User: The target is a UspA domain-containing protein from a Nitrosopumilales archaeon, possibly just one domain of it. The binder is a 66-residue minibinder.

Target sequence: MKPQSFFSRILVCVEDSACANKALIRACDLARRNNSKLFLIYVVYNPTSGSGLGIKLIDRGEFVKMFRDYGKKVLKKASTIATENGVKAIPVMKEGNVATEIIKFAKKERIDLIAIGSRGLSRLPRYILGSISNKIANYAPCQVLVVK

Starting binder: MNLSKKERKELLKRAKLKVLAMYMTYALILEAIAEHMTDGAEKRKAITLAKETKRQVKEEYKKVMQ

Predicted complex (target, then binder):
Amino acid sequence: MKPQSFFSRILVCVEDSACANKALIRACDLARRNNSKLFLIYVVYNPTSGSGLGIKLIDRGEFVKMFRDYGKKVLKKASTIATENGVKAIPVMKEGNVATEIIKFAKKERIDLIAIGSRGLSRLPRYILGSISNKIANYAPCQVLVVK
Amino acid sequence: MNLSKKERKELLKRAKLKVLAMYMTYALILEAIAEHMTDGAEKRKAITLAKETKRQVKEEYKKVMQ
């Protein structure tokens, strides 16, 4: 008797960190075992403009450009890691609110497992990354694997 | 909703502070990203943008709190 494969469509939330790399490697192992389709997602931060409030700050476009360029590098590195772990992954870049875009993609693509690291970059305040993983765990349409 | 002049001023102040907090957060994120970048012009540009953003946020905060 063959049990039906679980986790046929896996989404990894990627970033350049040890926790995120562990999450990616664990997701690759699951994808091999279950013959899963593996997606890698990076969400480009898109800061709000302050110009309508009379605040003069550095052009929002420079932040978006730098975050987008960083995201391209992160996705390329993550794709290489997936290939080294025997999986051809589908890279995805979105822009906007991080948790919202991940949940929206997971619904649209019928993702049945989201893998995410418990902490991102080591110096980032916990309220930035921890809040994102909590929102995903609470509102995702599927199971969430948080890798420490 | 009918708001007094005082209430409108306070709402504008809160909106400005939210935007300033957001830009401070993005500057902190950019610094964290830069820590993992290879030394070079791209890293220096990221650090410079983060530092300048933090300086500008502090200046705008003083104006809001005057």
């Amino acid at each position: 008797m063959k049990p039906q494969s679980f986790f046929s469509r896996i989404l990894v939330c990627v970033e350049d960190s040890a926790c995120a790399n562990k999450a990616l490697i664990r997701a690759c192992d699951l994808a091999r075992r279950n013959n899963s389709k593996l997606f890698l997602i990076y969400v480009v931060y898109n800061p709000t403009s302050g110009s309508g409030l009379g605040i003069k700050l550095i052009d929002r476009g420079e932040f978006v450009k730098m975050f987008r360029d960083y995201g391209k590098k992160v996705l390329k590195k993550a794709s290489t890691i997936a290939t080294e772990n025997g999986v051809k992954a589908i890279p995805v870049m979105k822009e906007g609110n991080v948790a919202t875009e991940i949940i929206k993609f997971a619904k649209k693509e019928r993702i049945d497992l989201i893998a995410i690291g418990s902490r991102g970059l080591s110096r980032l305040p916990r309220y930035i990354l921890g809040s994102i993983s909590n929102k995903i765990a609470n509102y995702a349409p599927c199971q969430v694997l948080v890798v420490k | 909703m009918n708001l007094s002049k005082k209430e409108r001023k306070e709402l504008l102040k809160r909106a400005k502070l939210k935007v300033l907090a957001m830009y401070m957060t993005y500057a902190l994120i950019l610094e964290a990203i830069a820590e993992h970048m290879t030394d070079g012009a791209e890293k220096r540009k990221a650090i410079t943008l983060a530092k300048e953003t933090k300086r500008q946020v502090k200046e705008e905060y003083k104006k809001v709190m005057q």

Where does the binder sit?

Expert: Its two helices lie against the target's F63, M66, F67 and Y70, the strand residue Y45, and loops carrying L53, I55, L121 and R123. All structures and binding changes here come from computational prediction, not measurement. Mutated residues always belong to the binder, and the partners they touch to the target.

User: Binder Y26 rests against target Y45, P47, F63 and F67. Is Y26W expected to enhance or reduce affinity?

Expert: It is expected to do neither, so the starting design remains the current lead. Tryptophan also reaches N46, R60 and V64 and hydrogen-bonds to the Y45 backbone, but these extra contacts bring no evident benefit.

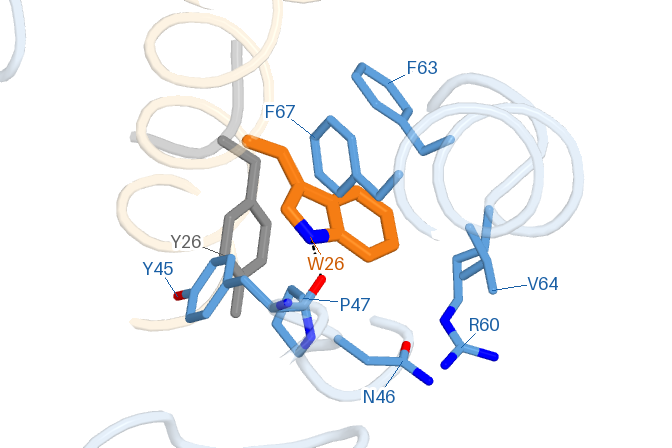
Y26W beside target Y45, F63 and F67, with the old side chain gray, the new one orange and target residues blue. In every panel, a dashed line is a polar contact in that particular model; only those that persist from model to model count as bonds in the text.

User: L30 touches target F63, M66 and F67. What does L30Q do to predicted binding?

Expert: It impairs it, and no reliable pose emerges. A polar amide probably suits this greasy patch poorly.

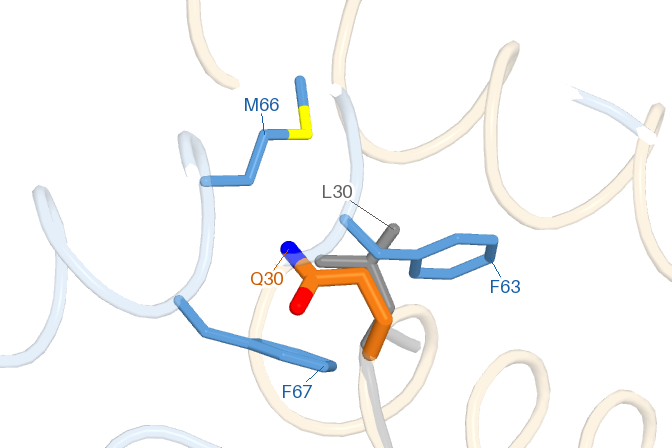
L30Q, overlaid on the earlier pose, near target F63, M66 and F67.

User: K16 touches target L53 and I55, while H36 grazes target D16. How would you characterise the effect of K16F+H36K?

Expert: Very favourable: predicted binding improves greatly, and this becomes the current lead. F16 lies against I55. K36 hydrogen-bonds to the D16 backbone and touches Y70, though it sits near the like-charged R123. Phenylalanine may suit the hydrophobic loop, and lysine the acidic D16, but this step cannot separate them.

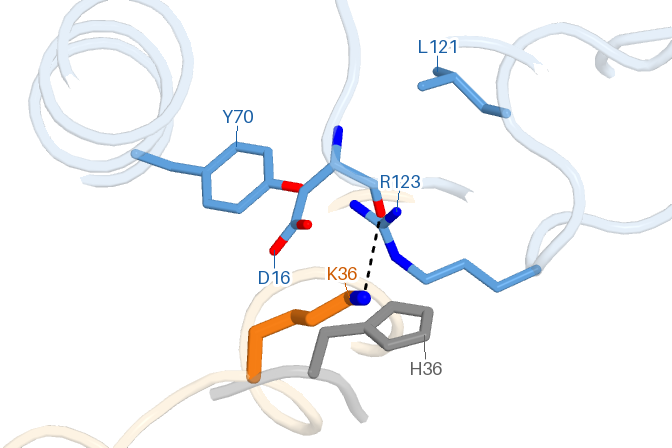
H36K among target D16, Y70, L121 and R123.

User: Y26 now also touches target R60 and hydrogen-bonds to N46. Is Y26M a predicted improvement?

Expert: Yes, and it is carried forward. Methionine gives up N46 but keeps Y45, P47, R60, F63 and F67, while binder T25 regains contact with I128. A flexible chain may settle among these aromatics more easily than a rigid ring.

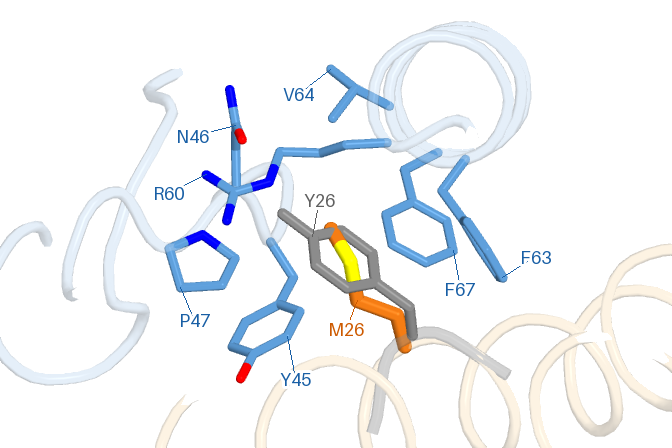
Y26M among target Y45, R60, F63 and F67.

User: A27 only brushes target F63. How does A27M fare against the current lead?

Expert: It is predicted to fare much worse, with no dependable placement on the target. There is probably too little room for a long side chain.

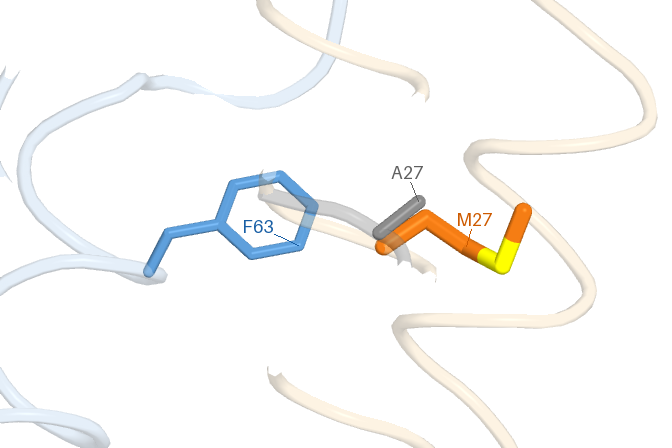
A27M beside target F63.

User: A46 lightly touches target M66. Rate A46I: helps, hurts or neutral?

Expert: It hurts badly in the prediction. Isoleucine does pack against M66, so the contacts don't explain the loss; its bulk may disturb how the helix sits.

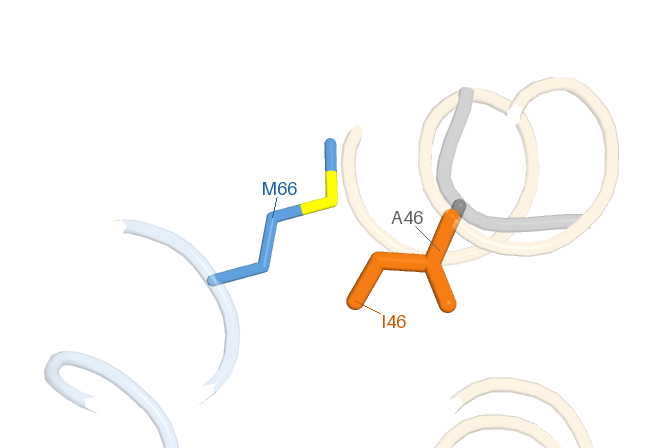
A46I beside target M66.

User: V19 touches target G50 and L53, and L49 touches E62, F63 and M66. Should V19I+L49A raise or lower affinity?

Expert: It is expected to lower it sharply. I19 keeps only L53, A49 merely skims I58 and F63, and binder K45 loses its salt bridge to E62. Lost leucine packing is a plausible cause, though either mutation could contribute.

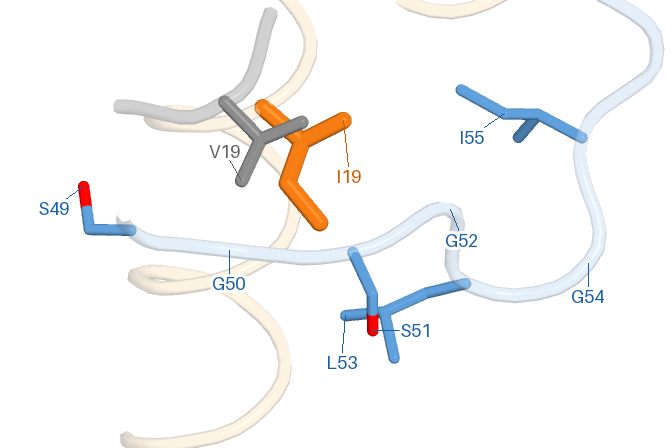
V19I by the target loop from S49 to I55.

User: I33 lies against target F67 and Y70. What does I33Q do?

Expert: It leaves predicted binding about unchanged, so I33 stays. Glutamine keeps both contacts and hydrogen-bonds to Y42, which may offset the cost of its polarity.

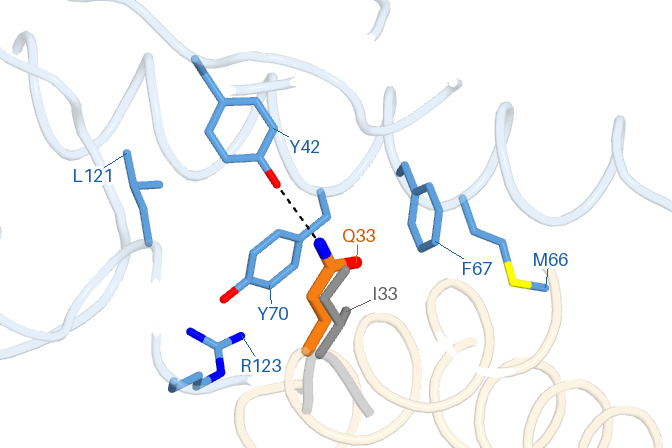
I33Q near target Y42, F67 and Y70.

User: K36 hydrogen-bonds to the backbone of target D16 and touches L121. Characterise the reversion K36H.

Expert: Neutral: modelled binding is essentially unaltered, and K36 stays. Histidine makes the same backbone bond and touches D16 and Y70. This suggests that K16F supplies most of the earlier pair's gain.

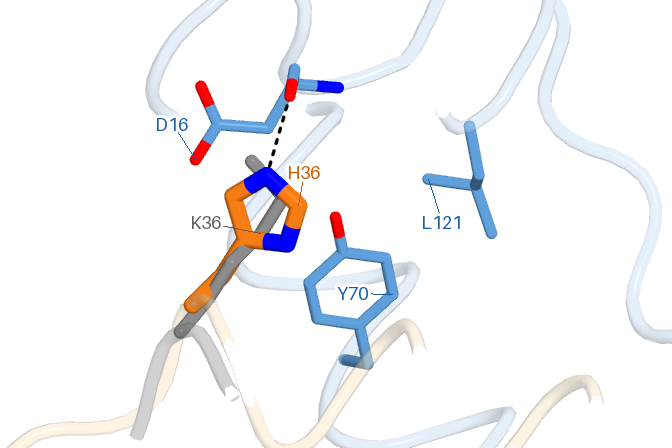
K36H with target D16, Y70 and L121.

User: Q56 touches target L57. Does Q56I represent an improvement?

Expert: Yes, a predicted improvement, and it joins the current lead. Isoleucine contacts both L57 and I58, and binder Y23 picks up I55. A nonpolar side chain likely matches this hydrophobic loop better than an amide.

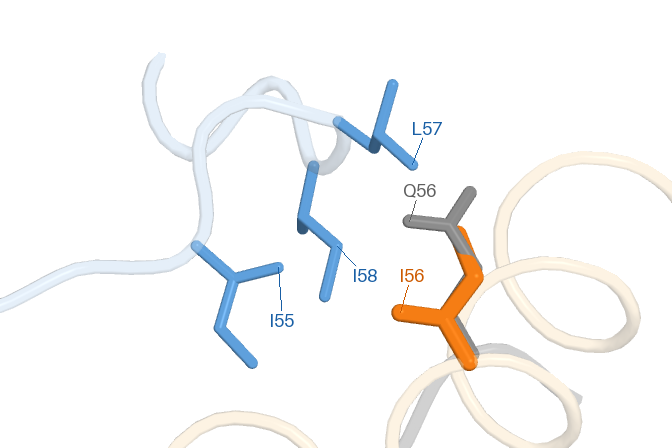
Q56I near target I55, L57 and I58.

User: Back at I33, against target F67 and Y70, how does I33M compare?

Expert: It fares worse in the prediction. Methionine keeps both partners, but binder K36 loses L121 and binder A46 loses M66. Since glutamine is tolerated, shape or a small shift in pose may matter more here than greasiness.

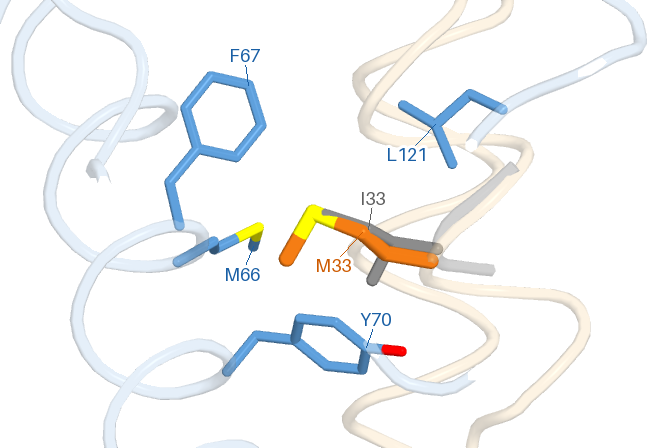
I33M near target F67, Y70 and L121.

User: E31 forms a salt bridge with target R123. K45 forms one with E62 and touches M66. Does E31L+K45A help, hurt or neither?

Expert: It is predicted to hurt severely, leaving the pose uncertain. Removing both charge pairs is the likely reason, though their separate worth is unknown.

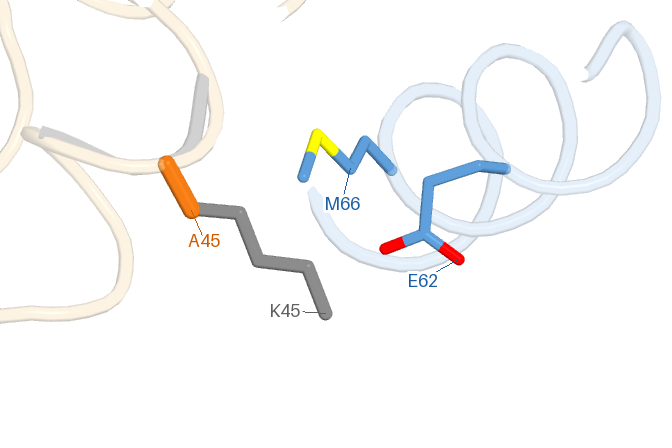
K45A, overlaid on the earlier pose, near target E62 and M66.

User: K45 pairs with target E62, and both K45 and A46 touch M66. Is K45F+A46M expected to strengthen or weaken binding?

Expert: It is expected to weaken it greatly, and no convincing complex forms. The pair removes a salt bridge and adds bulk beside M66; either could be responsible.

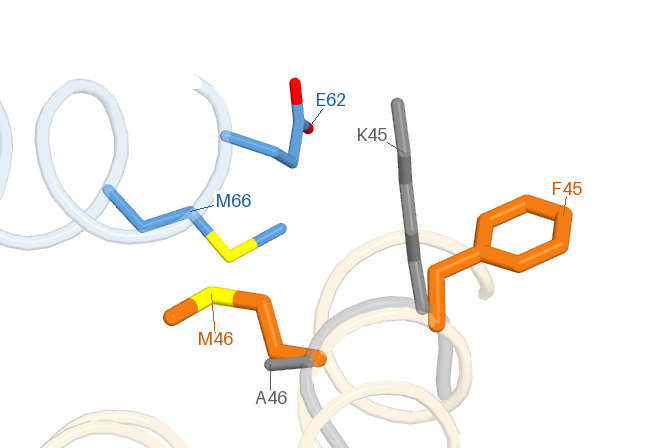
K45F+A46M, overlaid on the earlier pose, by target E62 and M66.

User: With A46 resting on target M66, what does A46L alone do?

Expert: It strongly impairs predicted binding. Leucine touches M66, but neighbouring binder K45 loses both M66 and its E62 salt bridge. Together with A46I, this suggests that the helix needs a small residue here to sit close.

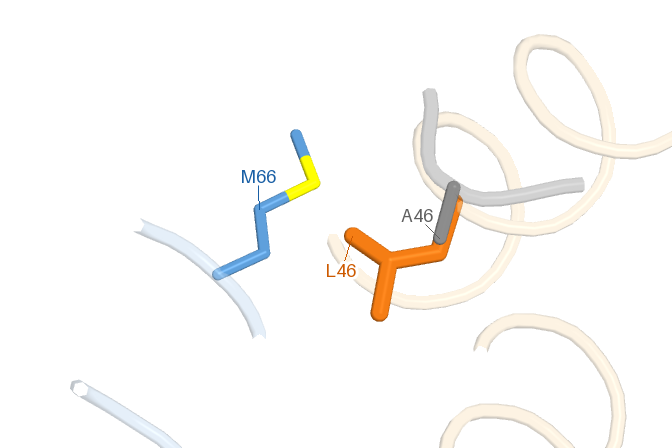
A46L beside target M66.

User: M26 contacts target Y45, R60, F63 and F67, and E31 pairs with R123. What is the effect of M26I+E31W?

Expert: Very unfavourable: predicted binding suffers heavily, without a trustworthy pose. Branched isoleucine may fit the aromatic cluster poorly, and tryptophan cannot form the salt bridge, but neither is isolated.

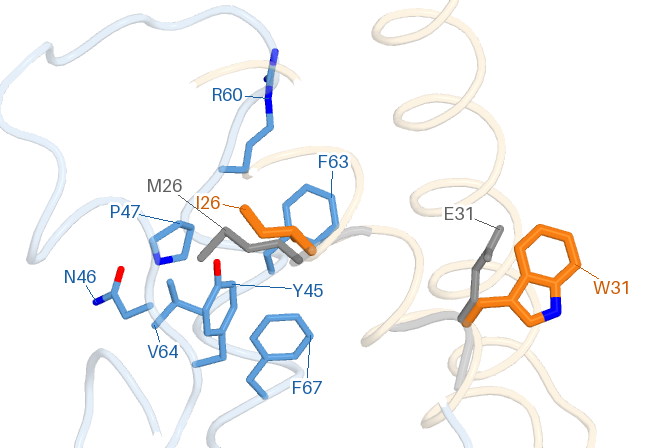
M26I+E31W, with target Y45, R60, F63 and F67.

User: M22 touches target P47 and R60, while E52 has no lasting partner. Is M22E+E52L an improvement?

Expert: No, predicted binding is neither better nor worse, and neither mutation is kept. E22 retains P47 and hydrogen-bonds to S49, perhaps compensating for the lost R60 contact. L52 finds no steady partner either.

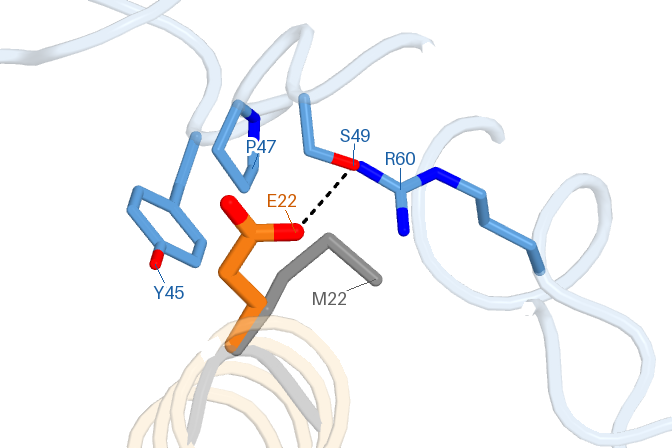
M22E near target P47, S49 and R60.

User: M26 sits among target Y45, R60, F63 and F67. How does the reversion M26Y fare?

Expert: It is predicted to fare worse. Tyrosine adds P47 and a hydrogen bond to N46, but binder M22 loses R60. Fit seems to matter more at this position than extra contacts.

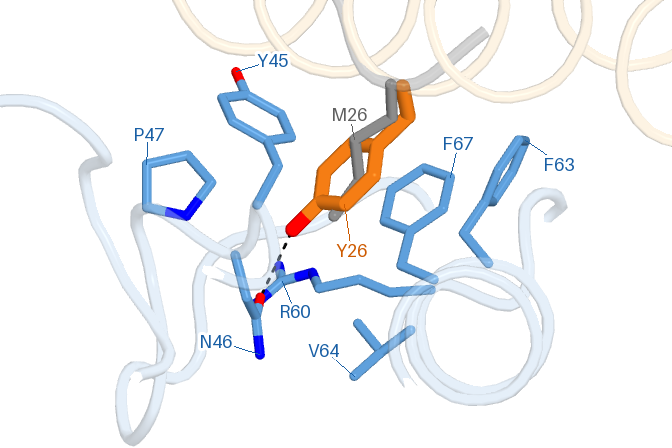
M26Y among target Y45, N46, R60 and F63.

User: L49 lies against target E62 and F63. How would you rate L49M?

Expert: Neutral in the prediction, so L49 stays. Methionine keeps both partners and adds M66, while binder A46 loses M66. The two similarly sized nonpolar chains appear interchangeable.

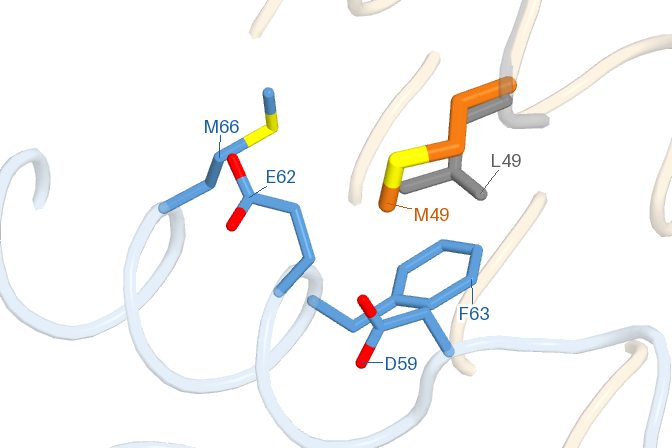
L49M near target E62, F63 and M66.

User: Which design is best overall?

Expert: The one carrying K16F+Y26M+H36K+Q56I. It is predicted to bind far better than the start, with a confidently modelled interface.

Its sequence: MNLSKKERKELLKRAFLKVLAMYMTMALILEAIAEKMTDGAEKRKAITLAKETKRIVKEEYKKVMQ

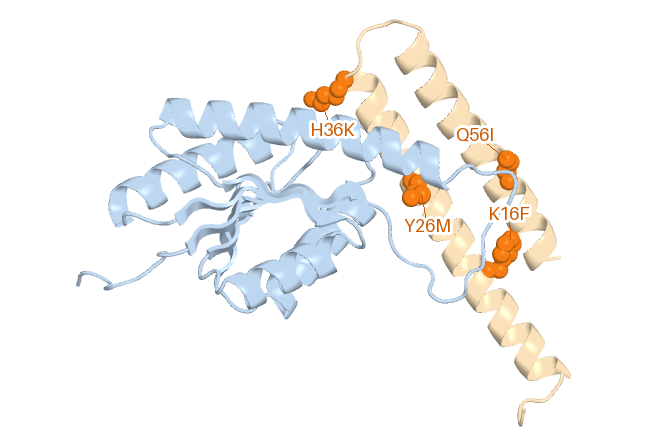
The final complex, with the target pale blue, the binder pale orange and the mutated side chains as orange spheres.

User: What does this target want from a binder?

Expert: The predictions favour a hydrophobic centre against target Y45, F63, M66 and F67: flexible methionine at binder position 26, leucine at 30, and leucine or methionine at 49. Position 33 accepts isoleucine or glutamine. Along the target's I55 to I58 loop, they favour isoleucine at binder position 56 and probably phenylalanine at 16. Lysine or histidine at 36 can reach the backbone of target D16.

Binder E31 and K45 seem worth keeping opposite target R123 and E62, although that evidence comes only from paired mutations. The predictions argue against enlarging the binder's alanines at 27 and 46, placing glutamine at 30 or methionine at 33, and choosing a large ring at 26 just because it touches more.